Designing a minibinder against a Nocardia DUF4440 protein

Our target is a DUF4440 domain-containing protein from Nocardia, possibly just one domain of it: MTESPRSPGRTGELDIAAEIERVHDLLATWLGSAASPRVLDRFAAAHDEDFSMVTAEGTVVCKRDLLSGLHRARNSRPGLVIEVSEVETLRSDGDTTVARFVECQRDTTGQDHRRTTAVLRVDPDLSYRWITVQETAVTAPD

Our starting minibinder is: PDVGAVLPELSDLDPSKPETAEEIRAGARYVLRRGSRSKKRQLRLVLRMLARERPAPSPEARAAIEEGLEALDRS

Folding the sequences together gives this model.
């Protein structure tokens, strides 16, 4: 997308790609290092209290169970890097944004790709709040 | 001296405050000097996270973050 949100962004403009990158760097830092608890708190604060996601395996995970699992997974994937690409805004209507993106998770044991659809809401303070995520595993093309 | 203690401290910083710039430089220098390859990869991860935080890094903290990332590229 050549006229990415970056280009039209000025004062008060929202940048969905920047938000997706921010949240995934929080996650990668938490999983990939002995990060401060503040990192997980910041990750959690991005998500609606009723947040849920569907994993690549088809499991529905609520916010509480996601955070419980993450709490136990601190530094479980040392040096994990998550790269976000191919960010698309599918719809932006009222206070709701629907986006799709590719996520590549890479560590010393290998990498995997996911294509993710996310629903976010824009709060009155012009920040995003993640409502739900649906992930689909992507087999690397050859 | 445990390099591992520096990384949690760095990840706890609020980069929007100008005074964190020197903490970032000091922590990054320590990891660059004493850290294993694995710890340097973790440093890059923490620095990138700080660069993308909201509120945005202060100019001083951003400079410190970029210095650390550039030094990692050379290491």
């Amino acid at each position: 997308m050549t006229e990415s949100p970056r280009s039209p962004g000025r004062t008060g403009e929202l940048d969905i790609a920047a938000e997706i990158e921010r949240v995934h760097d929080l996650l990668a830092t938490w999983l990939g290092s002995a990060a401060s608890p503040r990192v997980l708190d910041r990750f959690a604060a991005a998500h609606d209290e009723d947040f849920s996601m569907v994993t690549a395996e088809g499991t529905v995970v609520c916010k509480r169970d996601l955070l419980s699992g993450l709490h136990r997974a601190r530094n479980s994937r040392p040096g994990l890097v998550i790269e976000v690409s191919e960010v698309e805004t599918l719809r932006s209507d009222g206070d709701t944004t629907v986006a799709r993106f590719v996520e590549c998770q890479r560590d010393t044991t290998g990498q995997d790709h996911r294509r993710t659809t996310a629903v976010l809401r824009v709060d009155p303070d012009l920040s995003y709040r993640w409502i739900t995520v649906q992930e689909t595993a992507v087999t690397a093309p050859d | 001296p445990d390099v591992g203690a520096v990384l949690p401290e760095l990840s706890d910083l609020d980069p929007s405050k100008p005074e964190t710039a020197e903490e970032i430089r000091a922590g990054a220098r320590y990891v660059l000097r004493r850290g294993s390859r694995s710890k340097k990869r973790q440093l890059r991860l923490v620095l990138r996270m700080l660069a993308r935080e909201r509120p945005a890094p202060s100019p001083e903290a951003r400079a410190a973050i970029e210095e650390g990332l550039e030094a990692l590229d050379r290491s």

Every structure and every change in binding here comes from prediction, with nothing measured.

Round 1. We begin with Met49→Lys, and predicted binding worsens sharply against the baseline, our best design so far. In the binder's third helix, Met49 rests against the target's Asp25, Leu26, Thr29 and Val39. With lysine, the binder cannot be placed reliably, perhaps because this partly greasy patch accommodates a charge poorly.

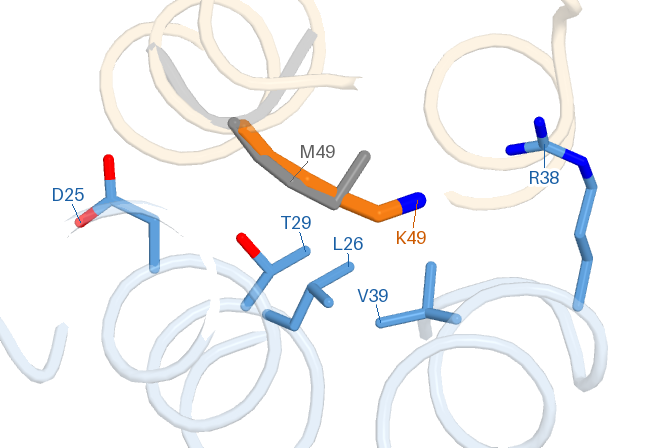
Met49→Lys laid onto the baseline pose near target Leu26, Thr29 and Val39, with the old side chain gray, the new one orange and target residues blue. Throughout, dashed lines are the polar contacts of just the one model drawn; the discussion ignores those that don't recur across predictions.

Round 2. Under Leu45→Glu, the computed affinity moves far downward. Leu45, a turn earlier in that helix, covers the target's Ala28, Thr29 and Gly32. Glutamate still reaches Ala28 and Thr29, but brings its negative charge close to target Asp25. Repulsion is the likely cost, and the binder's Arg48 also stops packing against that aspartate.

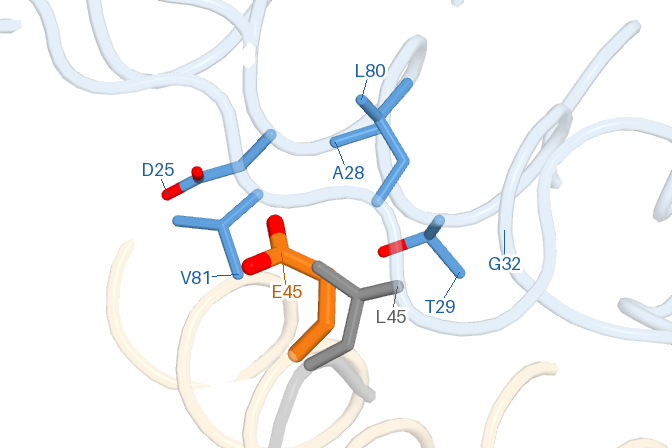
Leu45→Glu beside target Asp25, Ala28, Thr29 and Gly32.

Round 3. Arg48→Leu gives a large predicted loss in affinity. Also in the third helix, Arg48 forms salt bridges with the target's Asp25 and Glu83 and a hydrogen bond to the backbone of its Ile82. Leucine can do none of this and only grazes Asp25, which suggests that this acidic spot needs a polar, positive partner.

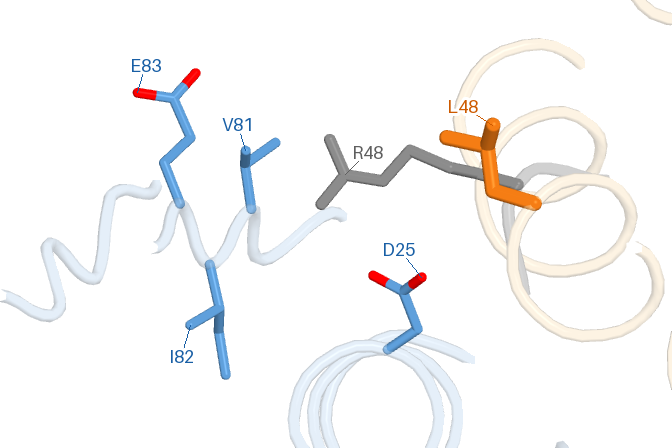
Arg48→Leu beside target Asp25, Ile82 and Glu83.

Round 4. As far as binding goes, Met49→Pro is predicted to be highly detrimental. No dependable arrangement of the complex emerges. Proline lacks methionine's reach toward the target's Leu26 and Val39, and it tends to break helices, so both packing and fold may suffer.

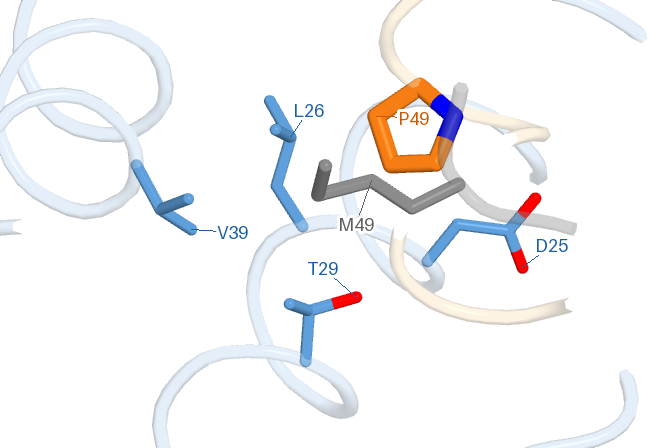
Met49→Pro beside target Asp25, Leu26, Thr29 and Val39.

Round 5. The binder with Arg52→Gln should, by prediction, bind far less avidly than the baseline. Arg52, late in the third helix, lies along the target's Glu21, Arg22 and Asp25, pairing with Asp25's charge. Glutamine keeps only Arg22, packing against it and hydrogen bonding to its backbone. Other contacts come and go, but the missing salt bridge is a plausible cause.

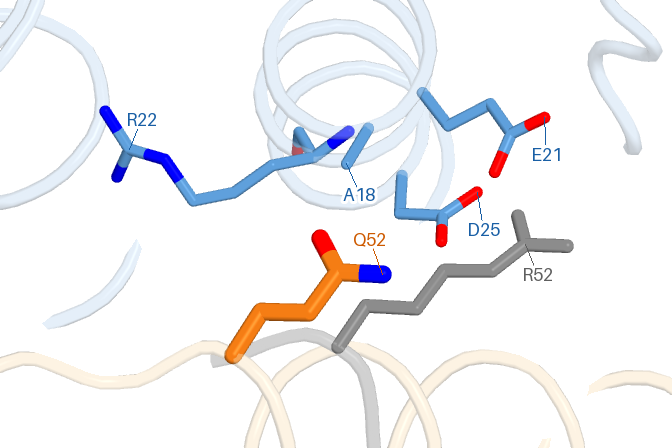
Arg52→Gln beside target Glu21, Arg22 and Asp25.

Round 6. Modelled binding with Glu53→Lys worsens greatly. In the loop after the third helix, the binder's Glu53 makes a salt bridge with target Arg42. Lysine puts a positive charge beside that same arginine, so attraction presumably becomes repulsion. A new salt bridge from binder Asp12 to target Arg38 does not appear to compensate.

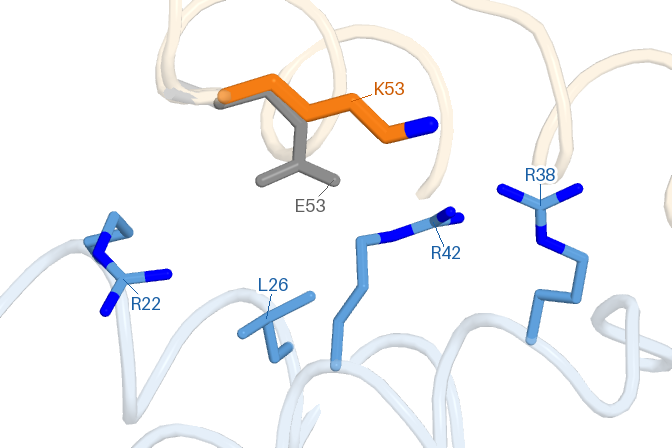
Glu53→Lys beside target Arg38 and Arg42.

Round 7. Under Arg48→Glu, predicted affinity drops steeply, and the binder's position becomes uncertain. In the baseline arrangement, this glutamate would face the target's Asp25 and Glu83, acid against acid. Together with the leucine result, that argues for a positive charge here.

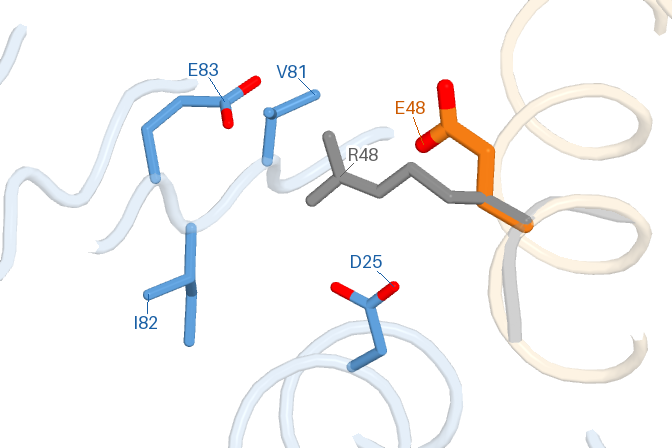
Arg48→Glu laid onto the baseline pose near target Asp25, Ile82 and Glu83.

Round 8. For Ser11→Ala, we compute a large loss in affinity. Ser11, in the binder's first helix, sits against Ala35 in a target loop and hydrogen bonds to the backbone of neighboring Ser36. Alanine removes just the hydroxyl, yet the modelled complex is no longer trustworthy. That small group may help fix the helix on the loop.

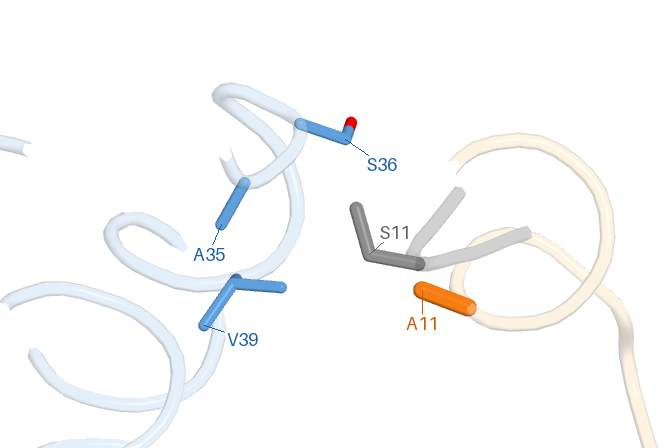
Ser11→Ala beside target Ala35, Ser36 and Val39.

Round 9. Leu45→Ile is essentially neutral for predicted binding, so we keep leucine. Isoleucine holds on to the target's Ala28 and Thr29 and trades Gly32 for Val81. The site seems to tolerate a different shape when the side chain stays uncharged and similar in size.

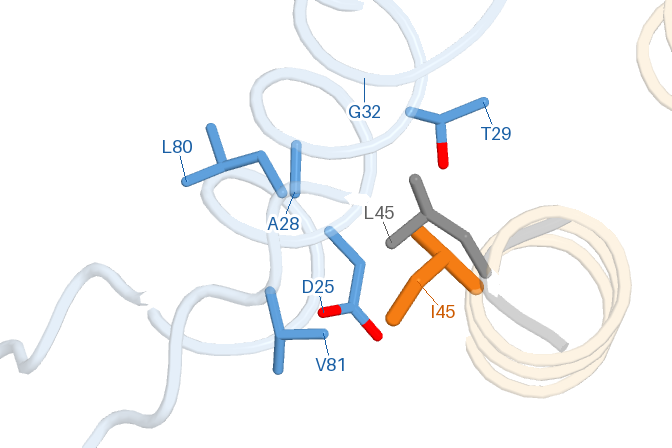
Leu45→Ile beside target Ala28, Thr29, Gly32 and Val81.

Round 10. With Met49→Arg, the binder is expected to bind much less avidly than the baseline. Again we get no reliable placement, and so no new contacts to interpret. Arginine, like lysine, has length, but its charged tip is probably a poor substitute for methionine against the target's Leu26 and Val39.

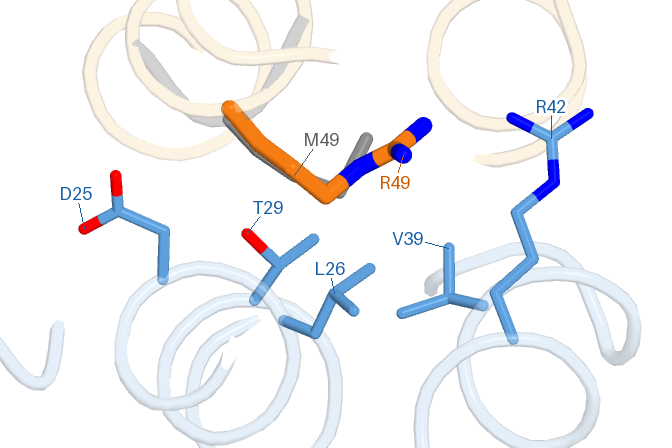
Met49→Arg beside target Leu26, Thr29, Val39 and Arg42.

Round 11. Predicted binding with Ser11→Gln worsens severely. Glutamine preserves serine's contacts with the target's Ala35 and Ser36, and adds packing against target Val39 and a backbone hydrogen bond to target Arg42. However, the binder's Pro8 and Asp12 lose their packing against the target loop. The longer side chain may unseat its neighbors, so keeping the hydrogen bond is apparently not enough.

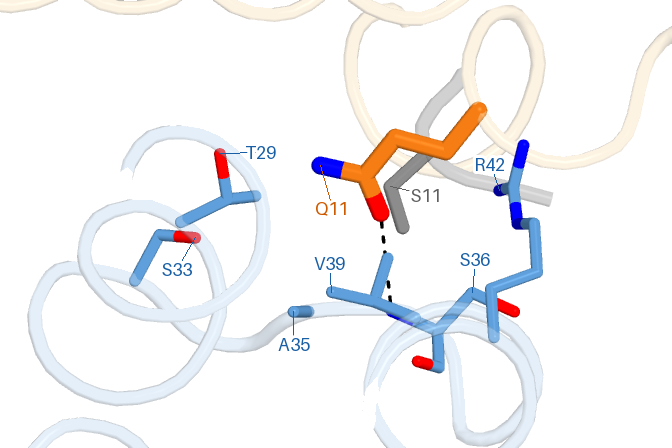
Ser11→Gln beside target Ala35, Ser36, Val39 and Arg42.

Round 12. Under Leu45→Tyr, computed affinity moves a long way down. The binder settles into a different pose, with tyrosine against the target's Ala18, Glu19 and Arg22 and hydrogen bonded to Glu19. The ring may simply be too bulky for leucine's old place over target Ala28, Thr29 and Gly32.

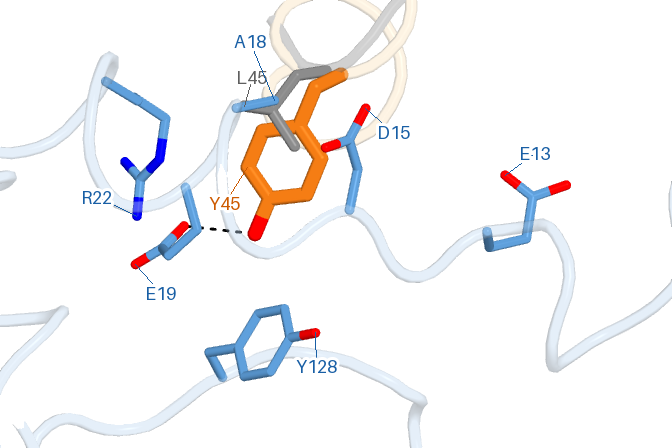
Leu45→Tyr beside target Ala18, Glu19 and Arg22, with the baseline binder laid onto the variant's pose.

Round 13. Pro8→Phe brings a predicted gain in affinity and becomes our baseline. In the first helix, Pro8 touches only the target's Ala34. Phenylalanine instead lies along Ala35, Ser36 and Pro37 of the target. Broader coverage may help, though removing a proline from a helix could matter too.

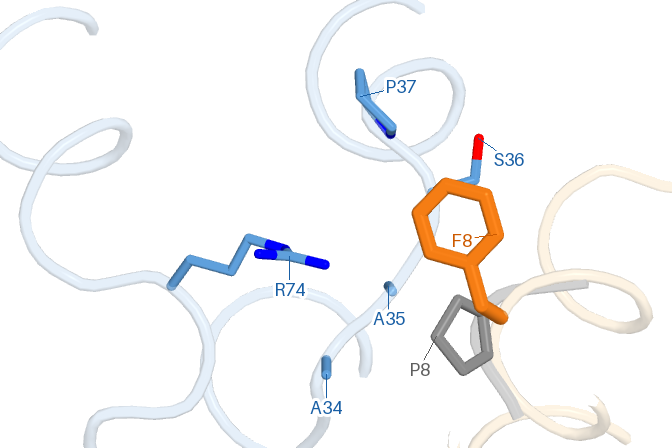
Pro8→Phe beside target Ala34, Ala35, Ser36 and Pro37.

Round 14. Arg54→Gln is detrimental to predicted binding, and we keep arginine. In the current baseline, this binder loop residue simply leans on target Arg22. Glutamine does likewise and adds a backbone hydrogen bond to target Arg42, so the contacts do not explain the loss.

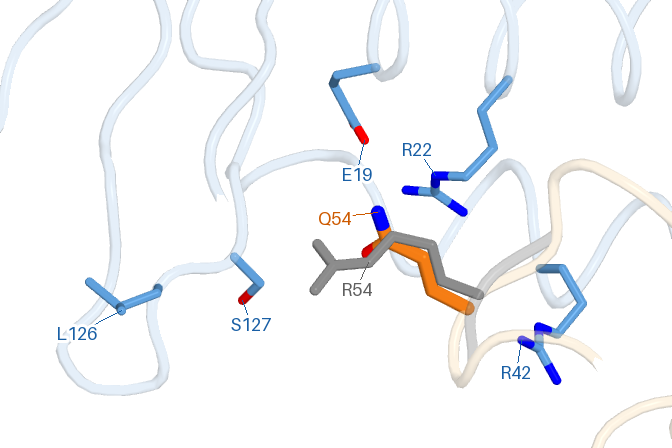
Arg54→Gln beside target Arg22 and Arg42.

Round 15. The binder with Ser11→Ala, now alongside Phe8, is predicted to bind far less avidly than the baseline. This time we can see the contacts: alanine merely brushes the target's Ser36, Arg38 and Val39. Serine's hydrogen bond and its packing against target Ala35 are gone, supporting the idea that the hydroxyl anchors this helix.

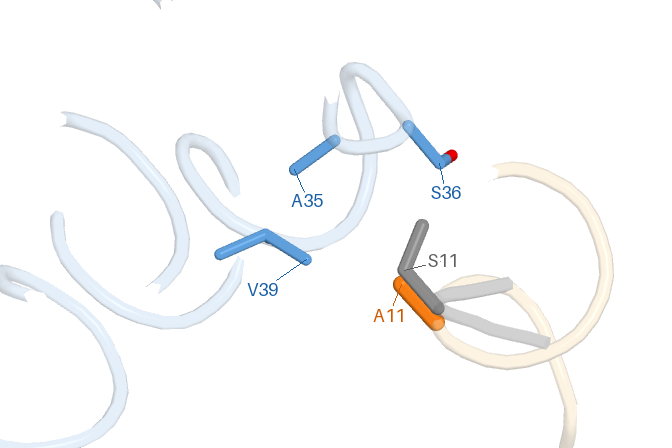
Ser11→Ala beside target Ala35, Ser36 and Val39.

Round 16. Modelled binding with Leu45→Gln improves, and the substitution joins Phe8 in the baseline. Here leucine packs against the target's Ala28 and Gly32, with a backbone hydrogen bond to Thr29. Glutamine packs against Ala28 and Thr29 while hydrogen bonding to Thr29 and to both the side chain and backbone of target Asp25. Compare glutamate, which has nearly the same shape: the neutral amide can donate hydrogen bonds where the acid is presumably repelled.

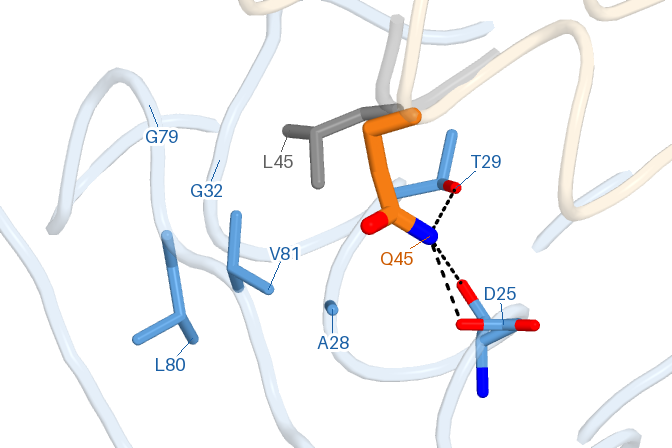
Leu45→Gln beside target Asp25, Ala28, Thr29 and Gly32.

Round 17. Under Asp12→Trp, predicted affinity falls heavily. Asp12, in the first helix, packs against and hydrogen bonds to target Ser36. Tryptophan spreads over the target's Ser36, Pro37 and Arg38, bonding to Ser36 through its own backbone instead, and binder Ser11 gains hydrogen bonds as well. These richer contacts do not explain the result, although losing a small acid near target Arg38 may contribute.

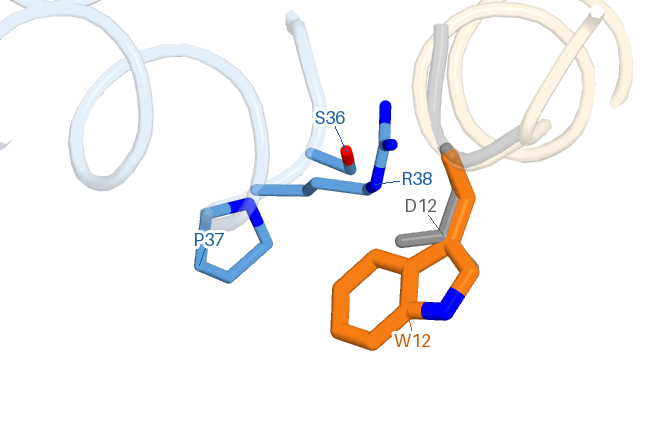
Asp12→Trp beside target Ser36, Pro37 and Arg38.

Round 18. For Glu53→Gln, we compute no real change in affinity, and glutamate stays. In this baseline, Glu53 forms salt bridges with the target's Arg38 and Arg42. Glutamine gives them up and rests on target Leu26, while binder Asp12 takes over the pairing with Arg38. Recalling lysine, we infer that avoiding a positive charge matters more here than keeping a negative one.

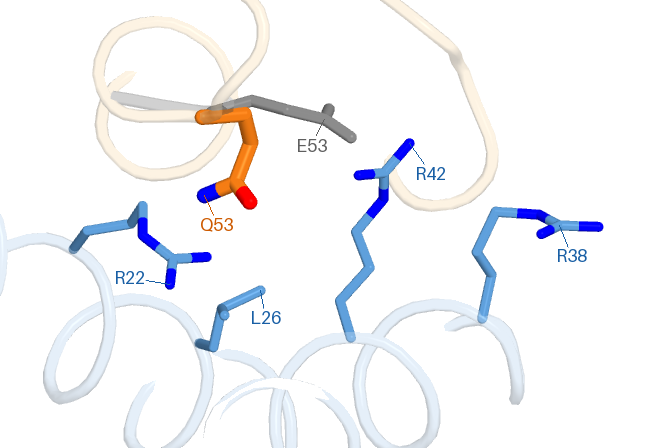
Glu53→Gln beside target Leu26, Arg38 and Arg42.

Round 19. As far as predicted binding goes, Phe8→Glu is about neutral, so phenylalanine stays. Glutamate lets go of the target's Ala35 and Pro37, keeps Ser36 and forms a salt bridge with target Arg74. Charge pairing seems able to replace the ring's packing, though both residues may also benefit from not being proline.

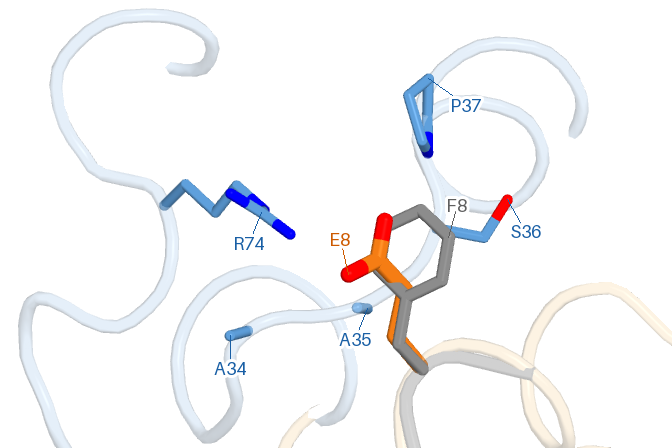
Phe8→Glu beside target Ala35, Ser36, Pro37 and Arg74.

Our best design carries Pro8→Phe + Leu45→Gln. It has a confidently modelled interface and is predicted to bind far better than the starting binder.

Its sequence is: PDVGAVLFELSDLDPSKPETAEEIRAGARYVLRRGSRSKKRQLRQVLRMLARERPAPSPEARAAIEEGLEALDRS

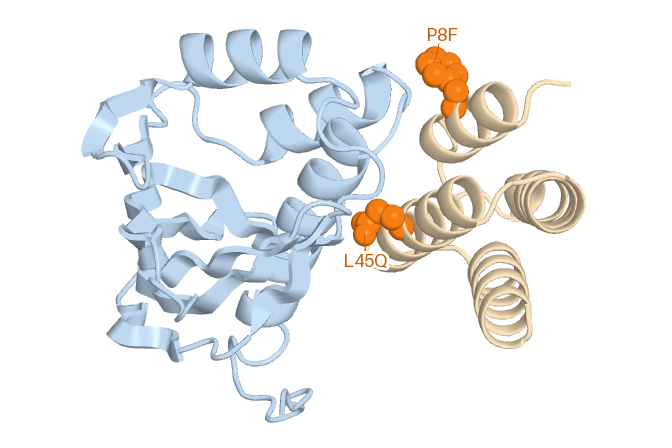
The whole final complex, with the target pale blue, the binder pale orange and the substituted side chains, Phe8 and Gln45, as orange spheres.

So what does this target want? The predictions favor a helix organized around target Asp25. On the binder, that means arginines at 48 and 52 to pair with it, with Arg48 also reaching target Glu83. Position 49 favors methionine, long and nonpolar, against target Leu26 and Val39. Position 45 favors a medium-sized, uncharged side chain, with glutamine's hydrogen bonding preferred.

Along the target's Ala35 to Pro37 stretch, the predictions favor the binder's small, polar Ser11 and Asp12, with either phenylalanine or glutamate at 8. In the binder's loop, they accept glutamate or glutamine at 53 and prefer arginine to glutamine at 54, for reasons that remain unclear.

They warn against like charges, whether an acid at binder position 45 or 48 or lysine at 53, and against stripping the charge from 48 or 52. They also disfavor a positive charge or proline at 49, a large ring at 12 or 45, and either trimming or lengthening Ser11.